# Tuning a minibinder against a YCII-related domain protein

The binder covers a mostly helical surface on its target, a YCII-related domain-containing protein from Pseudomonadota. Alanines, a valine and a proline form a nonpolar patch there, alongside acidic residues, glutamines and an arginine.

Target sequence: MFVIFLKFTEEKTRAGEAMEAHKAWLAQGFSDGIFLAAGSLDDGAGGAILAFGEDRDALEARVAVDPFVQEGIVTAEITGFTPARTDARLGFLKVAG

Starting binder, a helical protein of 89 residues: SLEEMKKRKIFKLFLILTKMLINQAKSDMDFEKFKREMMKKAKGMSLEEVAKFAIKQFEKVGKKLPEAKDLYKRSMKKLKMKIKEIESQ

Predicted starting complex, target first:
Amino acid sequence: MFVIFLKFTEEKTRAGEAMEAHKAWLAQGFSDGIFLAAGSLDDGAGGAILAFGEDRDALEARVAVDPFVQEGIVTAEITGFTPARTDARLGFLKVAG
Amino acid sequence: SLEEMKKRKIFKLFLILTKMLINQAKSDMDFEKFKREMMKKAKGMSLEEVAKFAIKQFEKVGKKLPEAKDLYKRSMKKLKMKIKEIESQ
Repeated sequence: MFVIFLKFTEEKTRAGEAMEAHKAWLAQGFSDGIFLAAGSLDDGAGGAILAFGEDRDALEARVAVDPFVQEGIVTAEITGFTPARTDARLGFLKVAG
Repeated sequence: SLEEMKKRKIFKLFLILTKMLINQAKSDMDFEKFKREMMKKAKGMSLEEVAKFAIKQFEKVGKKLPEAKDLYKRSMKKLKMKIKEIESQ
């Protein structure tokens, strides 16, 4: 399981130019069944995405084609962790393939 | 070896990006069959040959999946940048 932080750079002012394409990229991640949740960070510094269902290499490739990443509007940090405990509604996160 | 590791990095990225195109296009293309065919064809290639092969095959896939044209363009950019990075190591 992974947490992705997308942190704005000095190019943040260009986000409007790529926003529609970024939203389409984000929507595809949900449609592919990989993204579980996404939203803005409370401090306004960027966004966060929860991902599950593919390995780190596949996720890195997916994030690398985010229009915000490719245009340098954000940098991406991908942190993996093992969900040792989950709410019952998220029990599927504990299923090894 | 270092050369074998470089070839594996390029080839893995090519396959991951191909799967992403298939998924976005909602294509019935058999990715596992495609992967096996590509691995067979690339057997014994040099680093330079693998790089050219990956670009050429990714272009062929992109032409078959026009529904994913924007992702294809962004993915081809990433593939070419990765190859350039690896060839400079």

All structures and binding effects described here are computed rather than measured. Each candidate carries a substitution in the parent, the best design so far, and is compared with that parent.

Candidate 1. Lys12Asn changes a residue in binder helix 1 that rests against target Asp57 and forms a salt bridge with it. Given this substitution, the model expects diminished binding. The variant cannot be placed reliably on the target, but a short, neutral asparagine would presumably forfeit the charge pair.

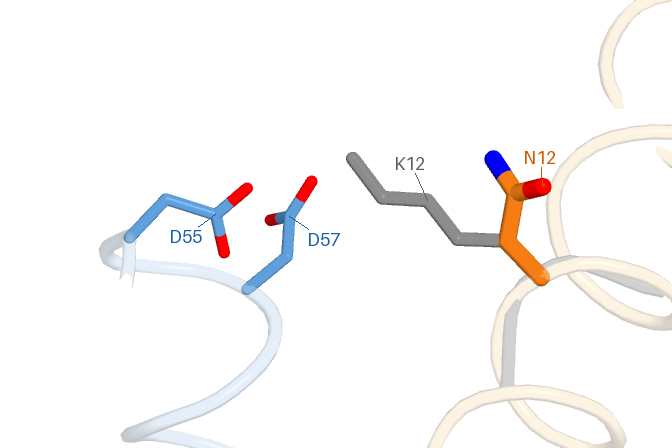
Lys12Asn overlaid on the parent's pose, with the old side chain gray, the new one orange, and target Asp55 and Asp57 blue. Throughout, dashed lines are the polar contacts of just the one model drawn; some don't hold up in repeat predictions, and the text doesn't count them.

Candidate 2. Arg74Gln alters binder helix 4, where arginine lies across target Val65, Pro67 and Gln70, with a backbone hydrogen bond to Gln70. Introduced into this binder, it impairs predicted binding. No dependable arrangement emerges; glutamine may be unable to span the same surface.

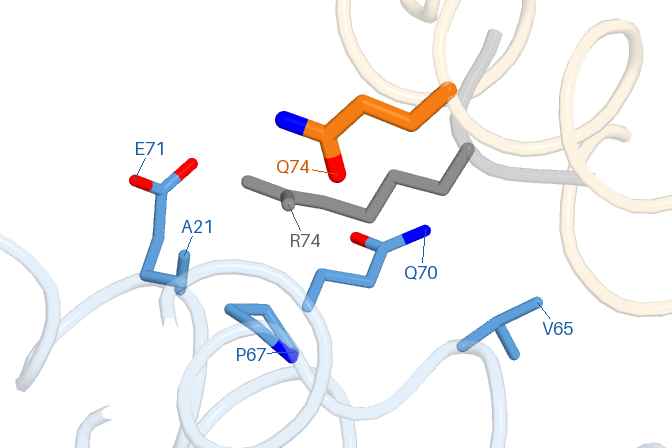
Arg74Gln near target Val65, Pro67 and Gln70.

Candidate 3. Ile16Tyr replaces a helix 1 side chain nestled against target Asp57, Ala58 and Ala61. For this variant, predicted affinity falls relative to the parent. The new contacts are uncertain, though the ring is plausibly too bulky so close to the target helix.

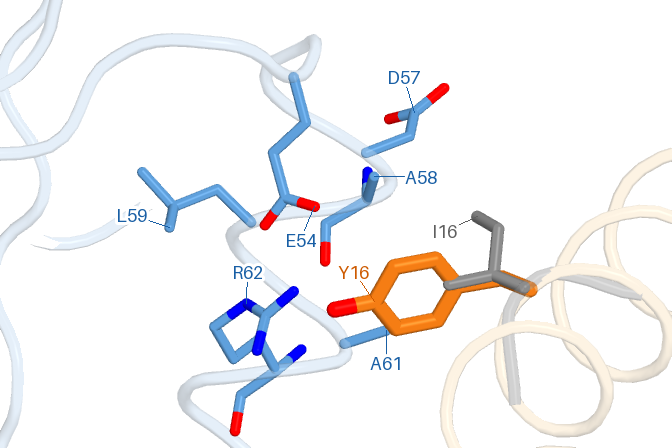
Ile16Tyr overlaid near target Asp57, Ala58 and Ala61.

Candidate 4. Leu71Phe puts an aromatic ring in helix 4, where leucine touches target Val65. Computed binding comes out weaker than the parent's, and the docking is unresolved. Both residues are hydrophobic, so shape is the likelier problem.

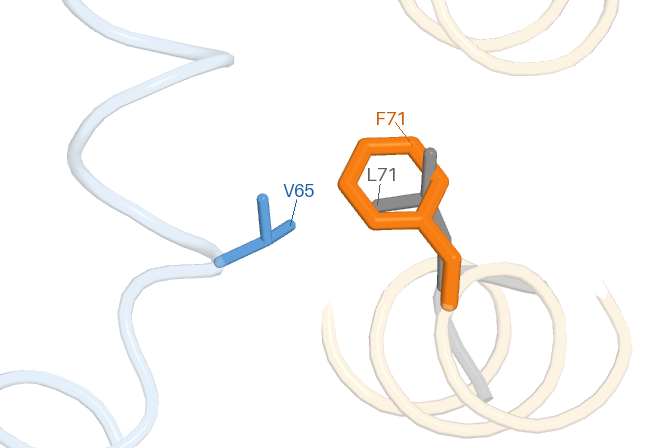
Leu71Phe overlaid beside target Val65.

Candidate 5. Lys12Arg exchanges the binder lysine paired with target Asp57 for another positive residue. The predicted consequence is that binding worsens. There is no trustworthy geometry to inspect, but charge alone seems insufficient, and lysine's reach or compact tip may matter too.

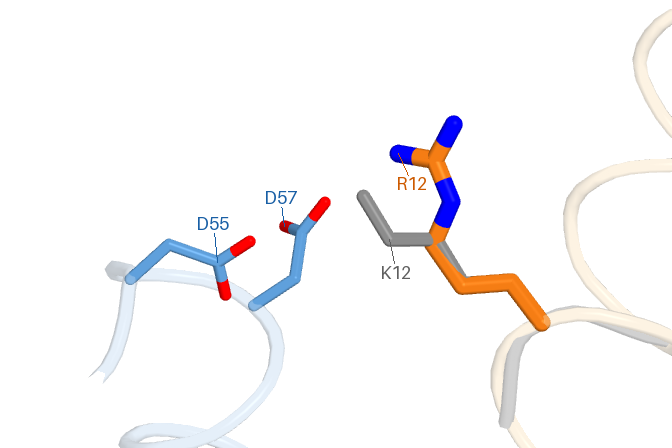
Lys12Arg overlaid near target Asp55 and Asp57.

Candidate 6. Gln24Ala trims a helix 1 glutamine that touches and hydrogen-bonds to target Gln28. The model expects diminished binding. It leaves the variant's placement in doubt, but alanine's side chain cannot make that hydrogen bond, which may explain the cost in this parent.

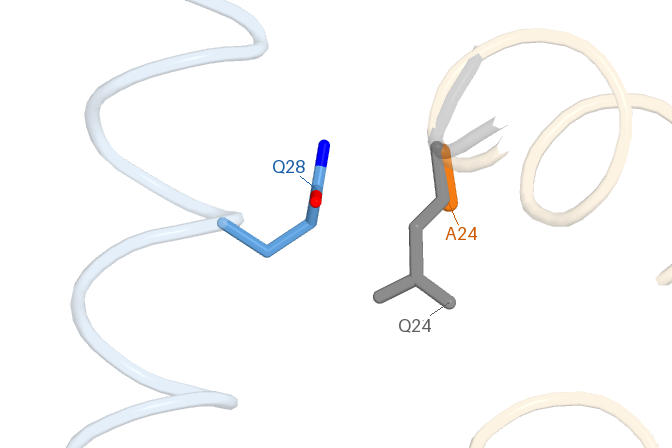
Gln24Ala overlaid beside target Gln28.

Candidate 7. Asn23Arg lengthens a helix 1 residue that only grazes target Gln28 and Asp32. In this binder, the substitution impairs modelled binding. Arginine could in principle pair with Asp32, but no well-defined complex appears, and the reason for the loss is unclear.

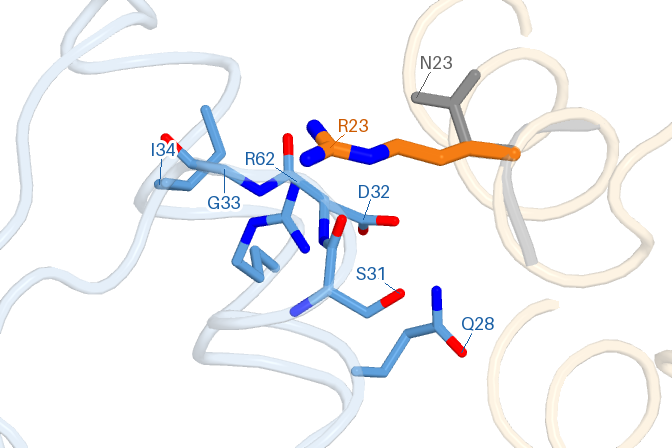
Asn23Arg overlaid near target Gln28, Asp32 and Arg62.

Candidate 8. Ile16Ala shrinks the binder side chain that meets target Asp57, Ala58 and Ala61. Predicted affinity falls. Although the new contacts cannot be assigned, a lone methyl group probably leaves empty the space that isoleucine fills.

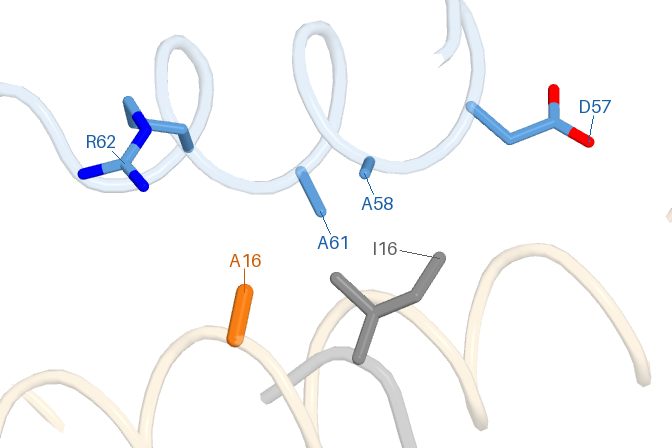
Ile16Ala near target Asp57, Ala58 and Ala61.

Candidate 9. Lys78Gln removes the charge from a helix 4 position resting on target Ala64. Computed binding comes out stronger than the parent's. Glutamine keeps the same contact, suggesting that a neutral side chain sits more comfortably on this nonpolar spot. This candidate becomes the parent.

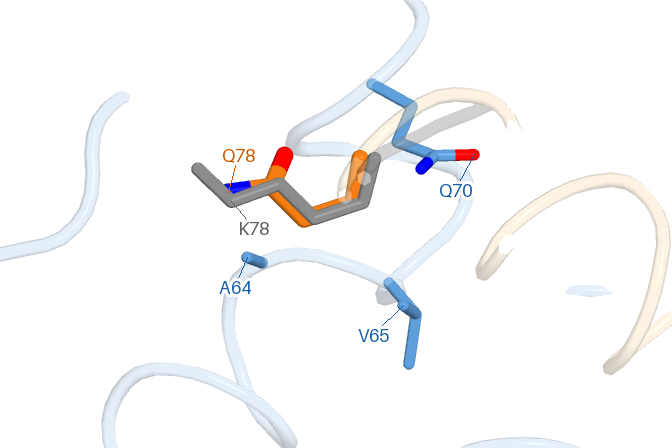
Lys78Gln near target Ala64, Val65 and Gln70.

Candidate 10. Gln24Ala is now made in the parent carrying Gln78, where binder Gln24 touches target Gln28 without a hydrogen bond. The prediction is that binding improves. Alanine still meets Gln28, and once the bond is absent, a flexible polar side chain may cost more to hold still than it contributes. The contrast with candidate 6 shows how a substitution can depend on its background. Ala24 is carried forward with Gln78.

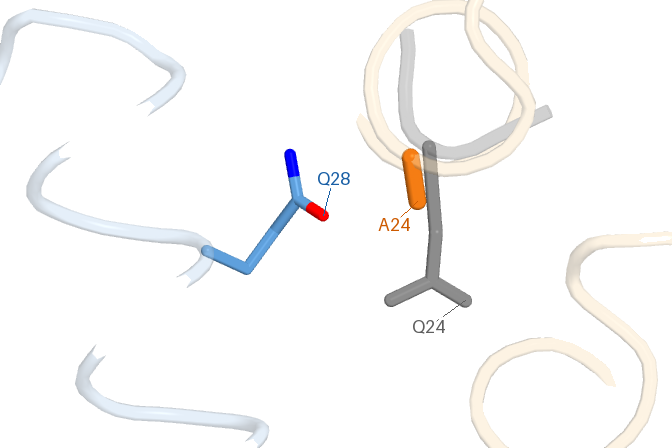
Gln24Ala beside target Gln28.

Candidate 11. Ile16Val takes a carbon from the binder isoleucine, which in this parent contacts target Asp57 and Ala58. The model expects diminished binding. Valine sits on Ala58 and Ala61, while binder Asn23 gains contact with target Asp32 and binder Ala24 loses target Gln28. The shorter side chain may shift helix 1 into a poorer fit.

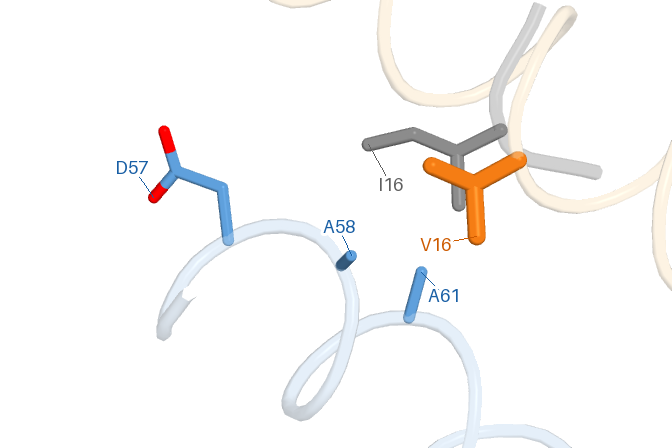
Ile16Val near target Asp57, Ala58 and Ala61.

Candidate 12. Arg74His replaces the binder arginine that covers target Val65, Pro67 and Gln70, and that now hydrogen-bonds to the Val65 backbone while keeping its backbone bond with Gln70. Introducing histidine severely impairs predicted binding. No settled binding mode results; the short ring probably cannot reproduce arginine's reach and hydrogen bonding.

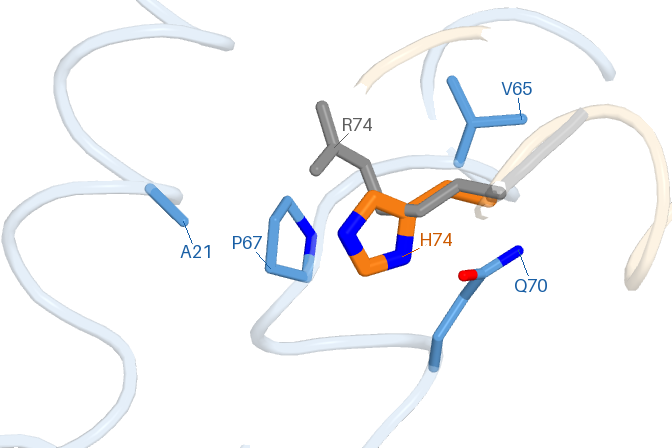
Arg74His near target Val65, Pro67 and Gln70.

Candidate 13. Arg74Glu reverses the charge of that same arginine over target Val65, Pro67 and Gln70. Predicted affinity falls steeply, and the contacts are indeterminate. Glutamate's carboxylate cannot donate a hydrogen bond to a backbone carbonyl, and the acidic target surface may also repel it.

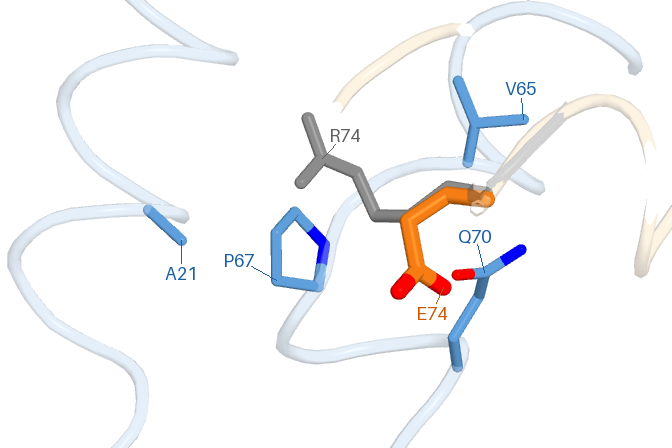
Arg74Glu overlaid near target Val65, Pro67 and Gln70.

Candidate 14. Leu71Phe is made in the current parent, whose leucine still leans on target Val65. Computed binding comes out much weaker. Phenylalanine keeps that contact, and binder Gln78 now reaches Val65 too, so the contacts do not explain the loss. As in candidate 4, the rigid ring may fit less well.

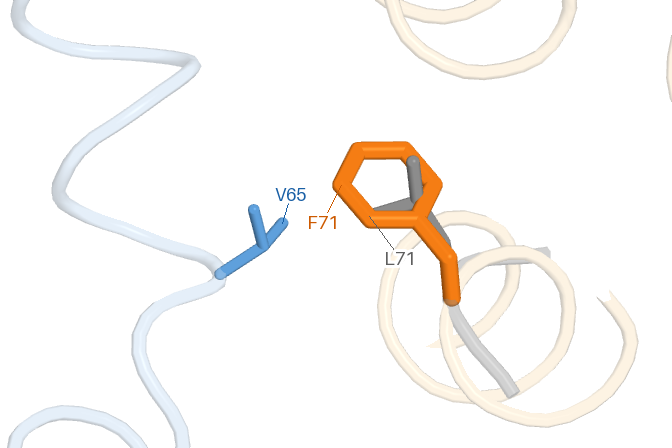
Leu71Phe beside target Val65.

Candidate 15. Met20Asp puts an acid in helix 1, where methionine lies along target Arg62. The predicted consequence is that binding worsens sharply, with no reliable structure to show a salt bridge. Methionine probably covers the nonpolar stem of Arg62, whereas a short aspartate would be costly to strip of water.

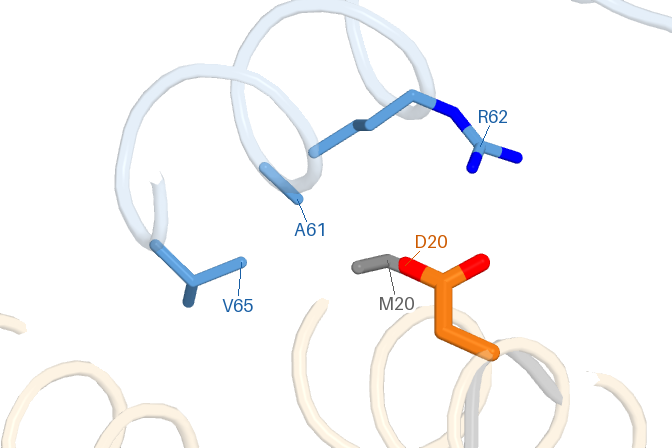
Met20Asp overlaid near target Ala61, Arg62 and Val65.

Candidate 16. Gln78Tyr enlarges the binder residue resting on target Ala64. Given this substitution, the model expects greatly improved binding. Tyrosine covers target Ala61 as well as Ala64. Their small side chains likely leave room for a broad, uncharged ring to bury nonpolar surface. Tyr78 joins Ala24 in the new parent.

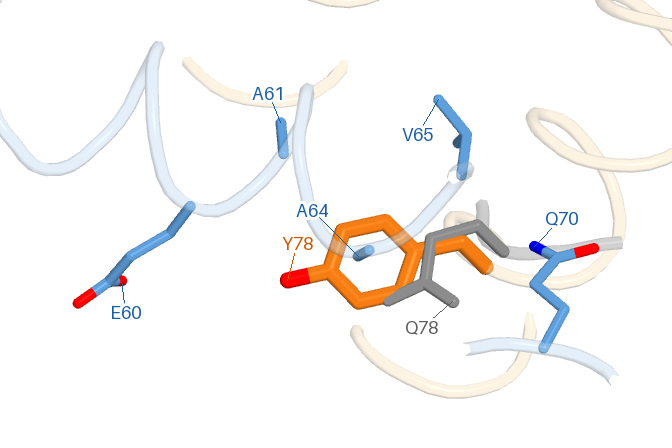
Gln78Tyr near target Glu60, Ala61, Ala64 and Val65.

Candidate 17. Met39Glu adds a charge in binder helix 2, at a position with no lasting target contact. It has essentially no effect on predicted binding. Glutamate likewise makes no steady contact, which probably explains the result, and the parent is kept.

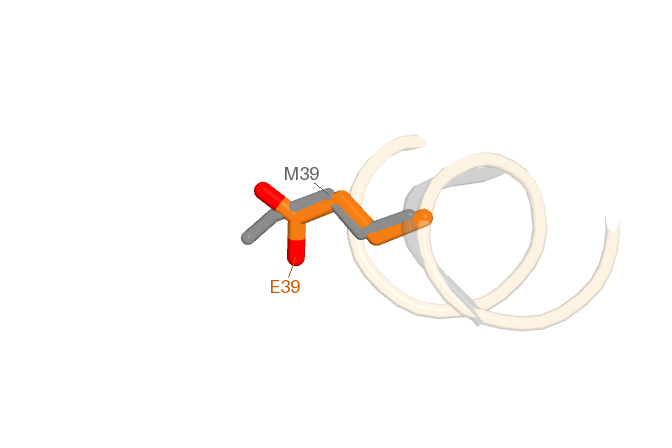
Met39Glu, with no target residue near enough to draw.

Candidate 18. Met5Glu changes a residue early in helix 1 that does not consistently touch the target. Predicted affinity stays about level. The glutamate also appears to lie outside the interface, and it is not carried forward.

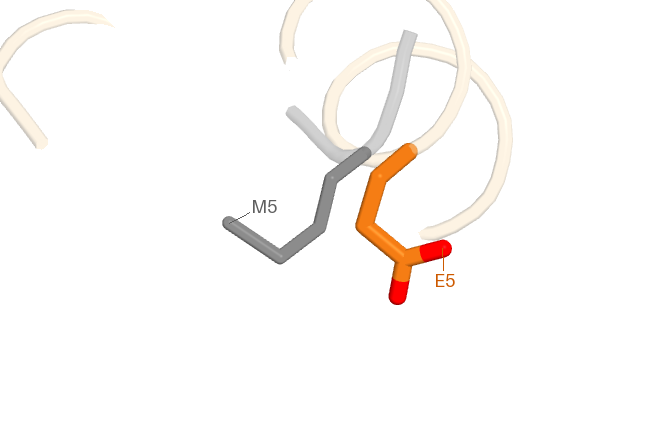
Met5Glu, with no target residue close enough to show.

Candidate 19. Tyr78Arg exchanges the binder ring over target Ala61 and Ala64 for a long, positive side chain. Computed binding comes out far weaker than the parent's. Arginine's placement is uncertain, but it probably gives up the ring's packing and restores a charge that, as with lysine, suits these alanines poorly.

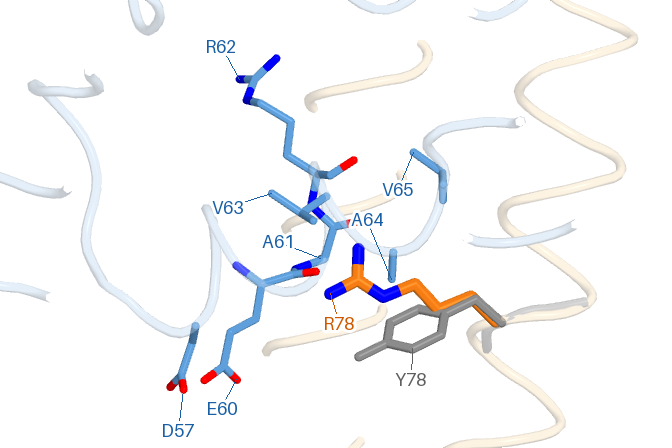
Tyr78Arg overlaid near target Glu60, Ala61 and Ala64.

The best design overall is candidate 16, which differs from the start by Gln24Ala+Lys78Tyr. Its predicted binding is far better than the starting binder's, and its interface is modelled with confidence.

Final sequence: SLEEMKKRKIFKLFLILTKMLINAAKSDMDFEKFKREMMKKAKGMSLEEVAKFAIKQFEKVGKKLPEAKDLYKRSMKYLKMKIKEIESQ

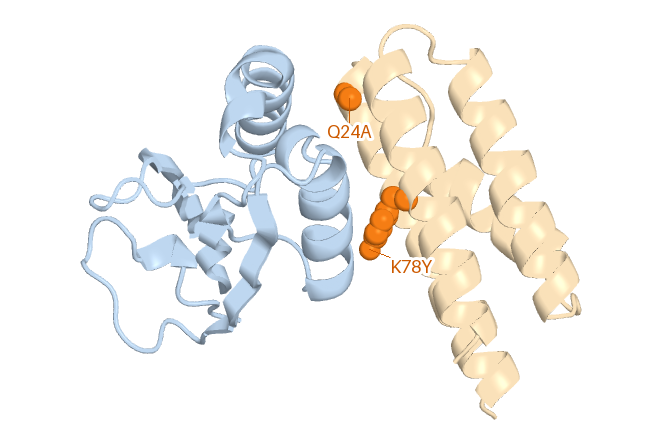
The whole final complex, with the target pale blue, the binder pale orange and the side chains changed by Gln24Ala+Lys78Tyr as orange spheres.

The predictions favor a binder whose helices 1 and 4 fit closely over the target's small nonpolar residues. On helix 4, position 78 does best with an uncharged aromatic side chain, tyrosine, across target Ala61 and Ala64. Position 71 prefers leucine to phenylalanine against target Val65. Position 74 calls for arginine, which spans target Val65, Pro67 and Gln70 and hydrogen-bonds to the Val65 backbone.

On helix 1, they favor Lys12, which in the final design forms salt bridges with target Asp55 and Asp57, the branched Ile16 against target Asp57 and Ala58, and the flexible, nonpolar Met20 over target Ala61 and Arg62. Alanine suits position 24, though its benefit appears only in the background where glutamine no longer hydrogen-bonds to target Gln28.

The same predictions argue against positive charge at binder position 78, arginine at 12 or 23, acids at 20 or 74, shorter side chains at 12 or 74, and either enlarging or shrinking Ile16. Although this surface is acidic, side-chain shape appears to be a better guide than simply adding opposite charge.